The starting design was a 116-residue nanobody (VHH) directed at an Actinomycetes protein of the glyoxalase/bleomycin resistance/dioxygenase superfamily. All structures and binding outcomes here were computed, and none was measured.

Target sequence: MGLYHLAWEVDTLTDLASMREKLIEAGALTGASNHGSTKALYARDPDGIEFEVCWLVPDDRVEEELVPGMPPTRPLDIDGEIERYGPETPSGPRTDPAVWERIFARRS

Starting nanobody: QLQLVESGGGLVQAGGSMRLSCAASGTDDIPFMGWHRQAPGKQRELVAKIMHGSAVYDDSVKGRFTISRDNTKNTVYLQMNSLKVEDTAVYYCAATILDDSMKTYWGQGTQVTVSS

Modelled complex:
Amino acid sequence: MGLYHLAWEVDTLTDLASMREKLIEAGALTGASNHGSTKALYARDPDGIEFEVCWLVPDDRVEEELVPGMPPTRPLDIDGEIERYGPETPSGPRTDPAVWERIFARRS
Amino acid sequence: QLQLVESGGGLVQAGGSMRLSCAASGTDDIPFMGWHRQAPGKQRELVAKIMHGSAVYDDSVKGRFTISRDNTKNTVYLQMNSLKVEDTAVYYCAATILDDSMKTYWGQGTQVTVSS
């Protein structure tokens, strides 16, 4: 079978925290990472297919994640992210290509 | 209580097309839906799975089958084109519920028979 990465964007960081606990309880969680603009959980479904559950820092705050010298991938502390961005702050959007180009240019 | 009802199976000649439907009732939050099939004398195997905007396919059906979902009707579809005799199987709708520890629920199955 040709496997592609399935992805799920949750609405809020509270949803991400709830998802993490549910995935741990199901024995499905395989990892968690803070990618700066993306806060991600990694898991495996019952068919062995890997999937990602994520929350995206909104465009108007994503530049806060572009700190010189900051490692591009860090351990995920969801409680810390909730304190920083708020428990109810909606994920995304990622609709402006210019914002993405700036983010990728700074990471390189 | 979650219930899955398949429809759309039947007899079709090789090279033909068929569309399967699966309606889910009893819950609104089904993150994973998909199709499996079981050919005579073989184990049930994954055909396609959809999660929100992402889909995966078994290599044997990629390019010929398309899975899609209508969230307003809580219904998943499998469009099967360029059907082959080896696609003959009972096709089962599946739903995986995260809140139930990733438990998979199954429909009753619908027979698809592809004749040469």

Residues are numbered sequentially along each chain, without an antibody numbering scheme.

The nanobody laid CDR2 across the target's strands, with M51 against target L6, A7, W8 and F51 (both chains have an interface residue numbered 51). Nearby, binder K49 formed salt bridges with target D45 and D47. CDR1 met the same strands through P31 and F32, while CDR3 reached the target helix spanning M19 to A26 and the loop at P46. Each variant was compared with the baseline, meaning the best design up to that point.

## Variant 1: M51F and D100G

M51F replaced the methionine lying on the target's strands, and D100G removed a CDR3 aspartate that had no lasting contact. The variant was predicted to bind better and became the baseline.

The phenylalanine touched the same target residues as the methionine had, while G100 only grazed target E25 and A26. A rigid aromatic ring may have suited this hydrophobic patch better than a flexible chain, although the glycine could also have contributed.

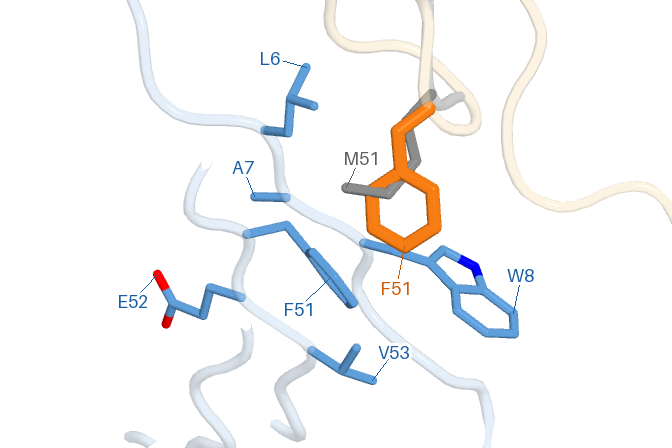
M51F, with the old side chain gray, the new one orange, and target residues including L6, W8 and F51 blue. Each close-up shows one of several predicted models, with close polar atoms joined by dashes; the text counts only contacts that most of the models share.

## Variant 2: F51N and S54A

F51N put a small amide in place of the new ring. S54A removed a serine that rested on target L6 and hydrogen-bonded to the A7 backbone. According to the structural model, binding decreased sharply, and the baseline stood.

N51 made its own hydrogen bond to the target's A7 backbone but gave up the hydrophobic packing, and A54 hardly reached L6. The new bond probably could not repay the loss of both the ring and the serine's bond.

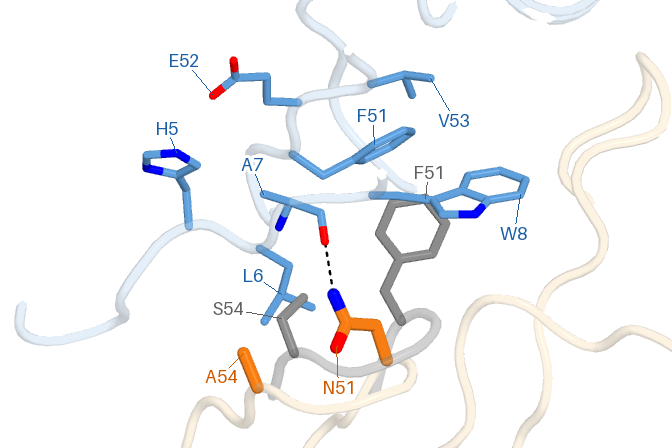
F51N and S54A beside target L6, A7, W8 and F51.

## Variant 3: P31F and S101T

P31F enlarged a CDR1 proline that no longer held a steady contact, and S101T altered a serine that skimmed target A26. The pair presumably made the binder superior to the baseline in predicted binding, and both changes were carried forward.

F31 reached target M19 and F51, whereas T101 remained as peripheral as the serine. Added nonpolar contact bridging helix and strand was the likelier explanation, though neither change was tested alone.

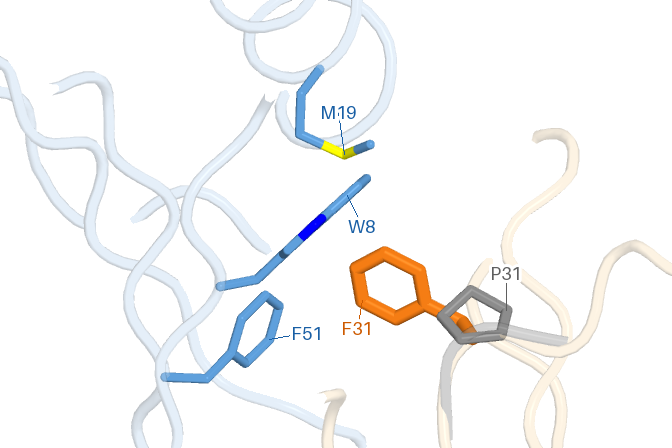
P31F with target W8, M19 and F51.

## Variant 4: A55I and V56M

A55I changed an alanine at the fringe of target L6, and V56M changed a valine lying against Y4, H5 and L6. The modelled comparison with the baseline was a tie, so neither was kept.

I55 still scarcely met the target, and M56 exchanged Y4 and H5 for I49 while retaining L6. The larger side chains seemed to move contact around without adding much.

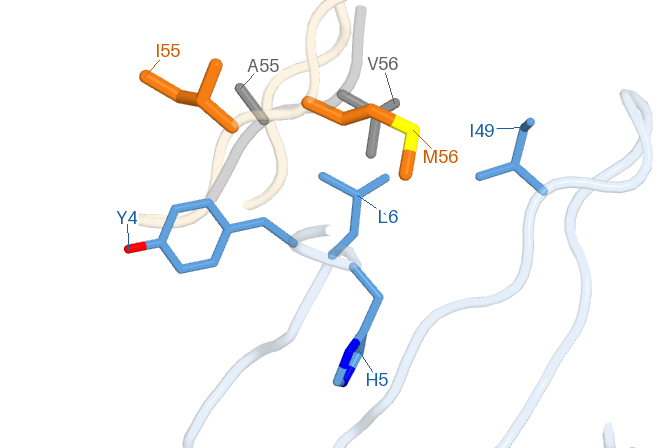
V56M and A55I near target Y4, H5, L6 and I49.

## Variant 5: F51M and H52F

F51M restored methionine where the ring now touched target L6, A7, W8, F51 and V53. H52F replaced a histidine resting on target W8. Predicted affinity fell steeply, and the variant was dropped.

M51 lacked the contacts with A7 and V53, F52 stayed on W8, and a hydrogen bond from framework H36 to target D47 disappeared. Looser filling of the strand patch was a plausible cause, but the loss of the histidine may have shared the blame.

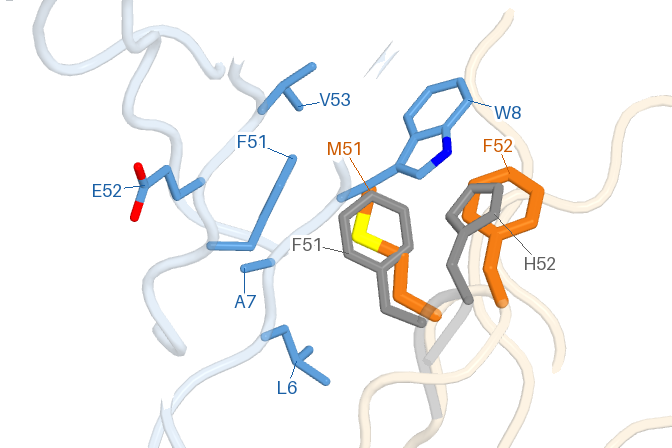
F51M and H52F against target L6, A7, W8, F51 and V53.

## Variant 6: F32E and M102G

F32E put a charge where a ring had met target L6, D45 and F51. M102G removed a side chain that lay on target D45, P46 and F51. This variant was predicted to bind far worse and was discarded.

The complex could not be modelled reliably, leaving no new contacts to inspect. On chemical grounds, a glutamate near target D45 could be repelled, and the glycine would probably leave a gap.

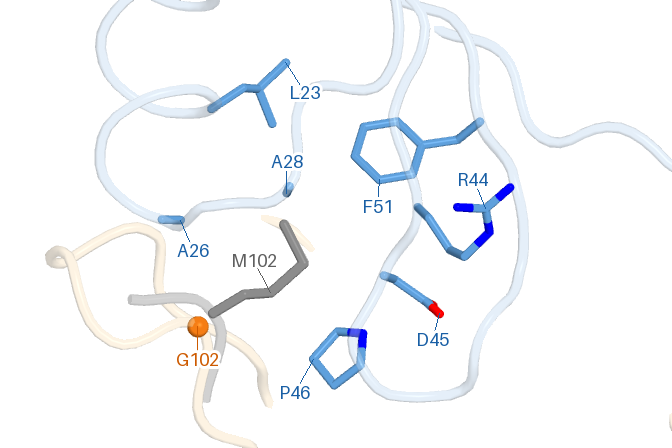
M102G and the target surface around A28, D45, P46 and F51.

## Variant 7: H52L and T104Y

H52L changed the histidine on target W8, and T104Y enlarged a threonine that just brushed P46. In the model, the pair greatly decreased binding, so the baseline stayed.

L52 still touched W8, and Y104 settled against target P46 and D47, hydrogen-bonding to the latter. However, binder H36 lost its bond to D47, binder L46 left target I49, and K49 left L6. The tyrosine may have displaced useful interactions, or leucine may have been a poor substitute for the histidine's polar ring.

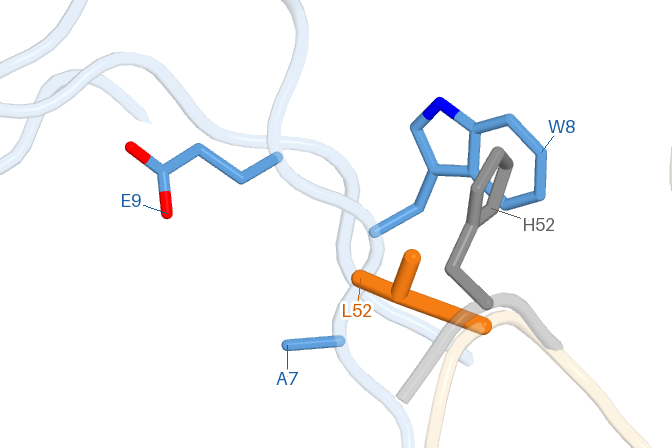
H52L next to target A7, W8 and E9.

## Variant 8: F32I and V56W

F32I shrank the residue touching target L6, D45 and F51, while V56W enlarged the one on Y4, H5 and L6. The predicted advantage went to the variant, which became the baseline.

I32 kept only target F51, and W56 spanned L6 and I49. Binder K49 also gained close packing against target D45, D47 and I49. Redistributing bulk may have let the lysine settle more snugly by its acidic partners, but the two changes could not be credited separately.

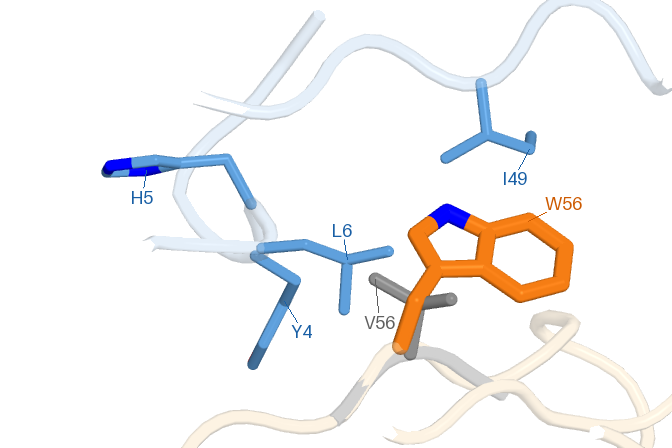
V56W among target Y4, H5, L6 and I49.

## Variant 9: F51W and S54V

F51W enlarged the ring on the target's strand patch, and S54V replaced the serine bonded to the target's A7 backbone. In expected binding, the result was far inferior to the baseline and was set aside.

W51 touched only target L6 and F51, having lost A7, W8 and V53. V54 stayed on L6 but had no hydroxyl for the hydrogen bond. Tryptophan was probably too bulky to sit as phenylalanine had, and the missing bond may have added to the cost.

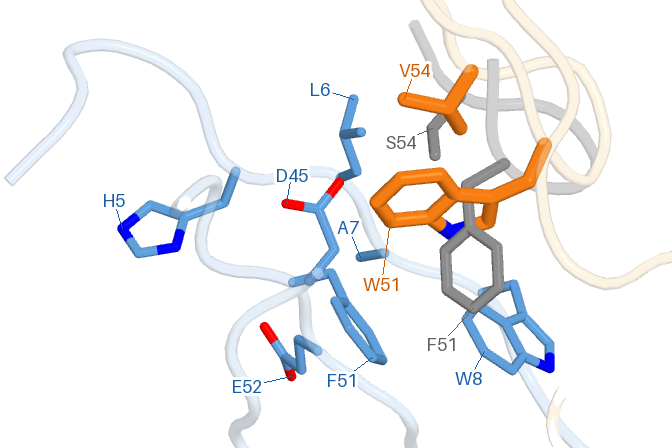
F51W and S54V with target L6, A7, W8 and F51.

## Variant 10: I32F and H52F

I32F returned phenylalanine to a position touching target F51, and H52F again replaced the histidine on W8. Computed affinity went down, and the baseline was retained.

F32 regained target D45 and F52 remained on W8, but binder K49 lost its packing against D47 and I49. That fitted the idea that a smaller residue at 32 helped the lysine settle, although H52F could equally have caused the decline.

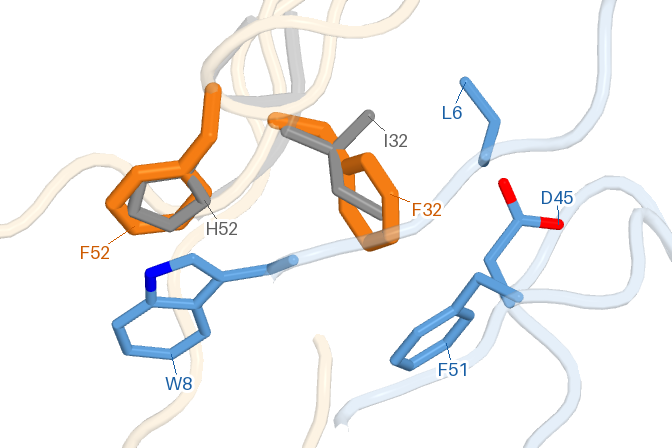
I32F and H52F alongside target L6, W8, D45 and F51.

## Variant 11: F51M and W56V

F51M and W56V restored two starting residues, replacing the ring on the strand patch and the tryptophan on target L6 and I49. The variant was predicted to bind much worse and was not kept.

M51 fell short of target V53, and V56 moved back to Y4, H5 and L6. Binder I32 and K49 also lost some packing. These reversals suggested that one or both aromatic residues helped seat their neighbors as well as making contacts themselves.

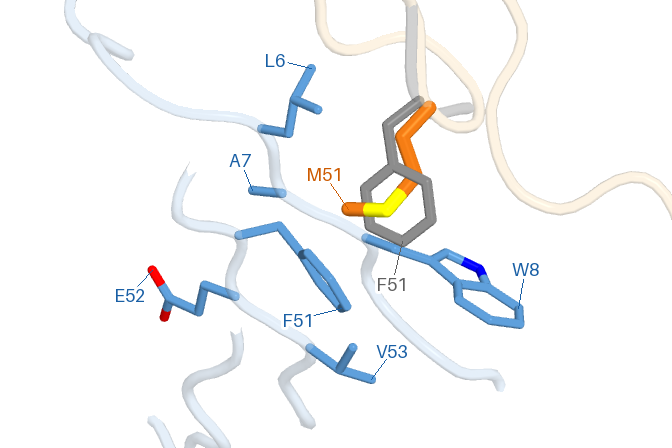
F51M facing target L6, A7, W8, F51 and V53.

## Variant 12: K49Y and F51I

K49Y removed the lysine paired with target D45 and D47, and F51I put a branched aliphatic side chain on the strand patch. By the model's estimate, binding decreased severely, and the baseline held.

No trustworthy binding arrangement emerged. Tyrosine could not supply the positive charge, and isoleucine lacked the ring's reach and flat face, so either change might have undermined the interface.

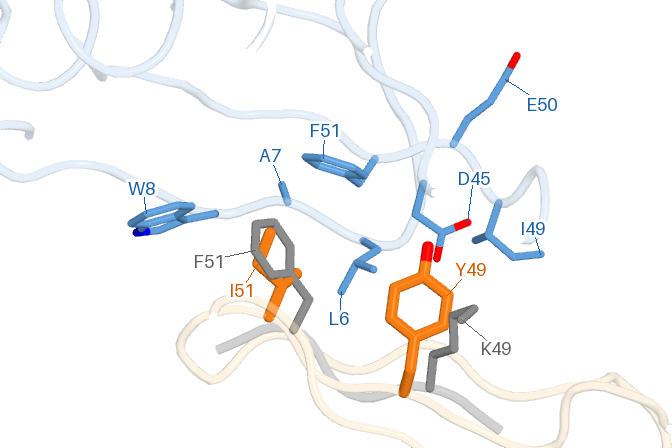
K49Y and F51I with target L6, W8, D45, I49 and F51.

## Variant 13: M102V and T104W

M102V shortened a side chain lying on target A28, D45, P46 and F51. T104W enlarged the threonine at the edge of P46. Together they presumably left the binder far inferior to the baseline in predicted binding, and both were rejected.

V102 picked up target A26 but lost A28 and F51. W104 lay against P46 and D47 and hydrogen-bonded to D47, much as the tyrosine had. Valine may have been too short, or a large ring at 104 may have carried a cost that its contacts did not reveal.

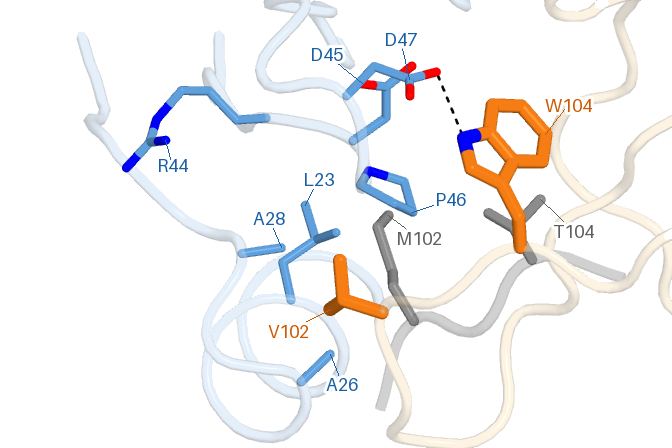
M102V and T104W near target A26, A28, D45, P46 and D47.

## Variant 14: H52F and I97V

H52F replaced the histidine on target W8, this time with I97V, which trimmed a CDR3 residue lacking any stable target contact. The modelled advantage lay with the baseline, which remained in place.

F52 still met W8, V97 stayed clear of the target, and binder I32 gained contact with D45, so the contacts did not explain the loss. Since position 97 lay off the interface, the histidine's size or polarity probably mattered, though an effect on CDR3 shape was possible.

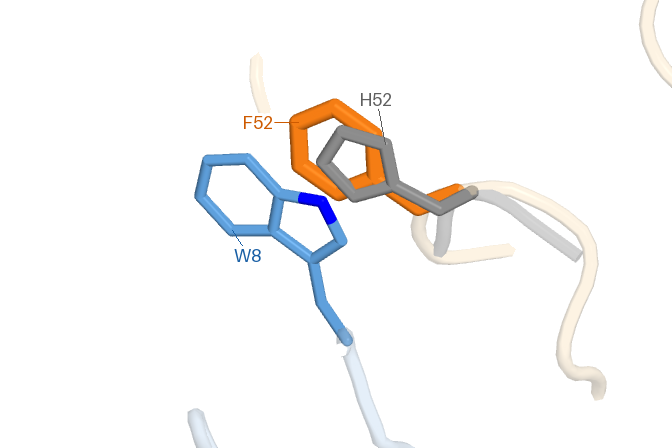
H52F beside target W8.

## Variant 15: F31I and W56I

F31I replaced the ring touching target M19 and F51, and W56I replaced the one on L6 and I49. Predicted affinity was essentially flat, and the baseline was unchanged.

I31 only grazed target F51, while I56 rested on H5 and L6. Binder L46 and K49 lost some packing too. The thinner contacts did not account for the tie, which suggested that branched hydrophobic residues could serve at these positions, at least in combination.

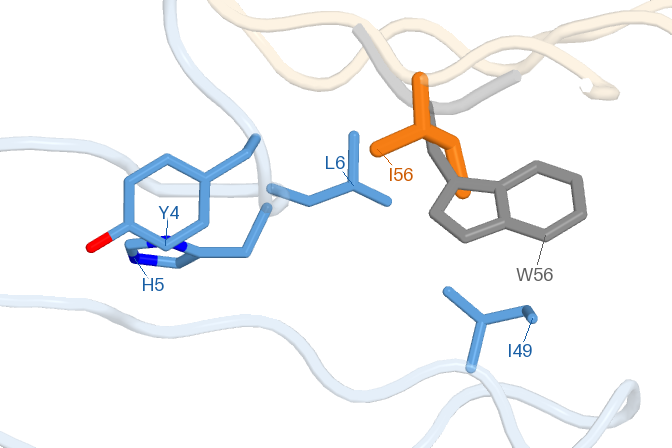
W56I with target Y4, H5, L6 and I49.

## Variant 16: G100N and M102F

G100N added a side chain where glycine skimmed target E25 and A26. M102F replaced the methionine on target A28, D45, P46 and F51. The variant was expected to bind about as well as the baseline and was not adopted.

N100 remained marginal, and F102 kept the methionine's partners while adding A26. Unlike valine, phenylalanine still reached target F51, which may explain why it was tolerated.

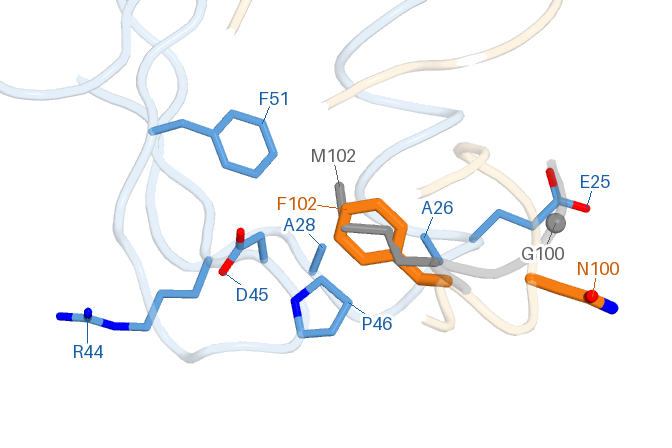
M102F and G100N by target E25, A26, A28, D45, P46 and F51.

## Variant 17: K49I and T101I

K49I replaced the lysine that lay against target L6 and I49 and formed salt bridges with D45 and D47. T101I changed a threonine in glancing contact with A26. The model indicated a large decrease in binding, and neither change was kept.

The binder could not be placed with confidence. Because position 101 was peripheral, the likelier cause was the loss of the positive charge facing the target's aspartates, as may also have happened with K49Y.

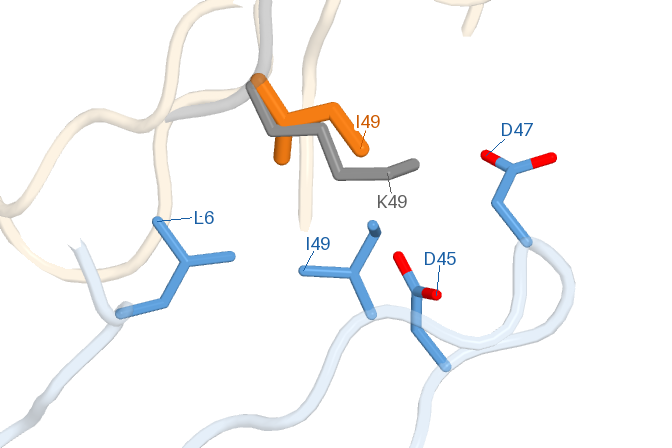
K49I, laid onto the earlier design's pose, with target L6, D45, D47 and I49.

## Variant 18: W56I and G100N

W56I replaced the tryptophan on target L6 and I49, and G100N replaced the glycine bordering E25 and A26. The predicted comparison favored the baseline, so the variant was dropped.

I56 touched target Y4, L6 and I49, while N100 hydrogen-bonded to E25 and, backbone to backbone, to A26. Meanwhile binder F31 lost target M19 and F51. Each change had appeared in a tied variant with a different partner, so this pairing may have shifted the binder, gaining polar contacts at the expense of hydrophobic ones.

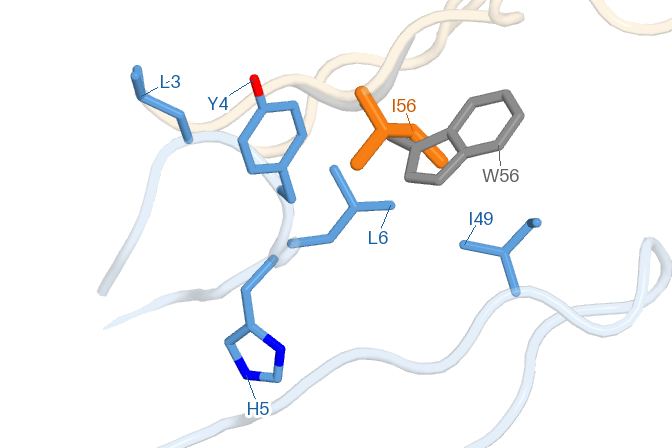
W56I amid target L3, Y4, H5, L6 and I49.

## The best design and what the target favors

Variant 8 was the best design overall, carrying P31F, F32I, M51F, V56W, D100G and S101T. It was predicted to bind far better than the starting nanobody, and its interface was modelled with confidence.

Final nanobody: QLQLVESGGGLVQAGGSMRLSCAASGTDDIFIMGWHRQAPGKQRELVAKIFHGSAWYDDSVKGRFTISRDNTKNTVYLQMNSLKVEDTAVYYCAATILDGTMKTYWGQGTQVTVSS

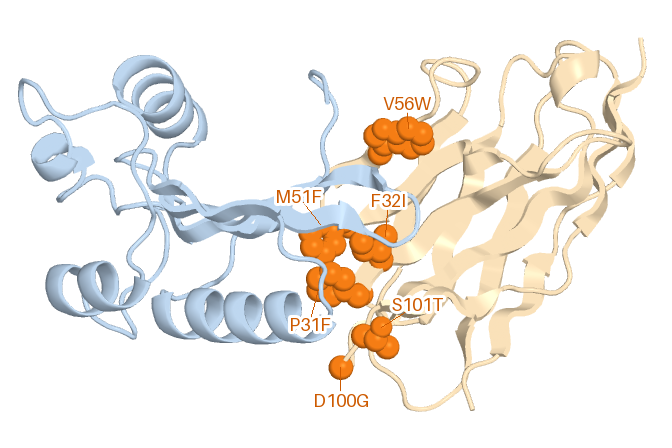
The final complex, with the target pale blue, the binder pale orange, and side chains that differ from the start as orange spheres.

The predictions favored an interface built around CDR2, although paired changes made each single-position preference an inference. Binder position 51 did best with phenylalanine, covering target L6, A7, W8, F51 and V53. Every variant that replaced it, whether with a smaller, more polar or larger residue, fared far worse. The same held for replacing K49, whose positive charge met target D45 and D47. The favored designs also kept H52 against target W8 and the S54 hydroxyl at the A7 backbone.

Around that core, the predictions favored hydrophobic side chains with more freedom of shape. Binder F31, I32 and W56 served well, and isoleucines at 31 and 56 together were tolerated. Position 102 accepted methionine or phenylalanine, both long enough to reach target F51. Framework H36, L46 and K62 completed the surface at target D47, I49 and Y4, respectively.

The predictions disfavored variants with an acid at 32, a short side chain at 102 or a bulky aromatic at 104. New hydrogen bonds at the rim did not rescue the variants that made them, so the modelled priority was to preserve the fitted hydrophobic patch and the salt bridges beside it.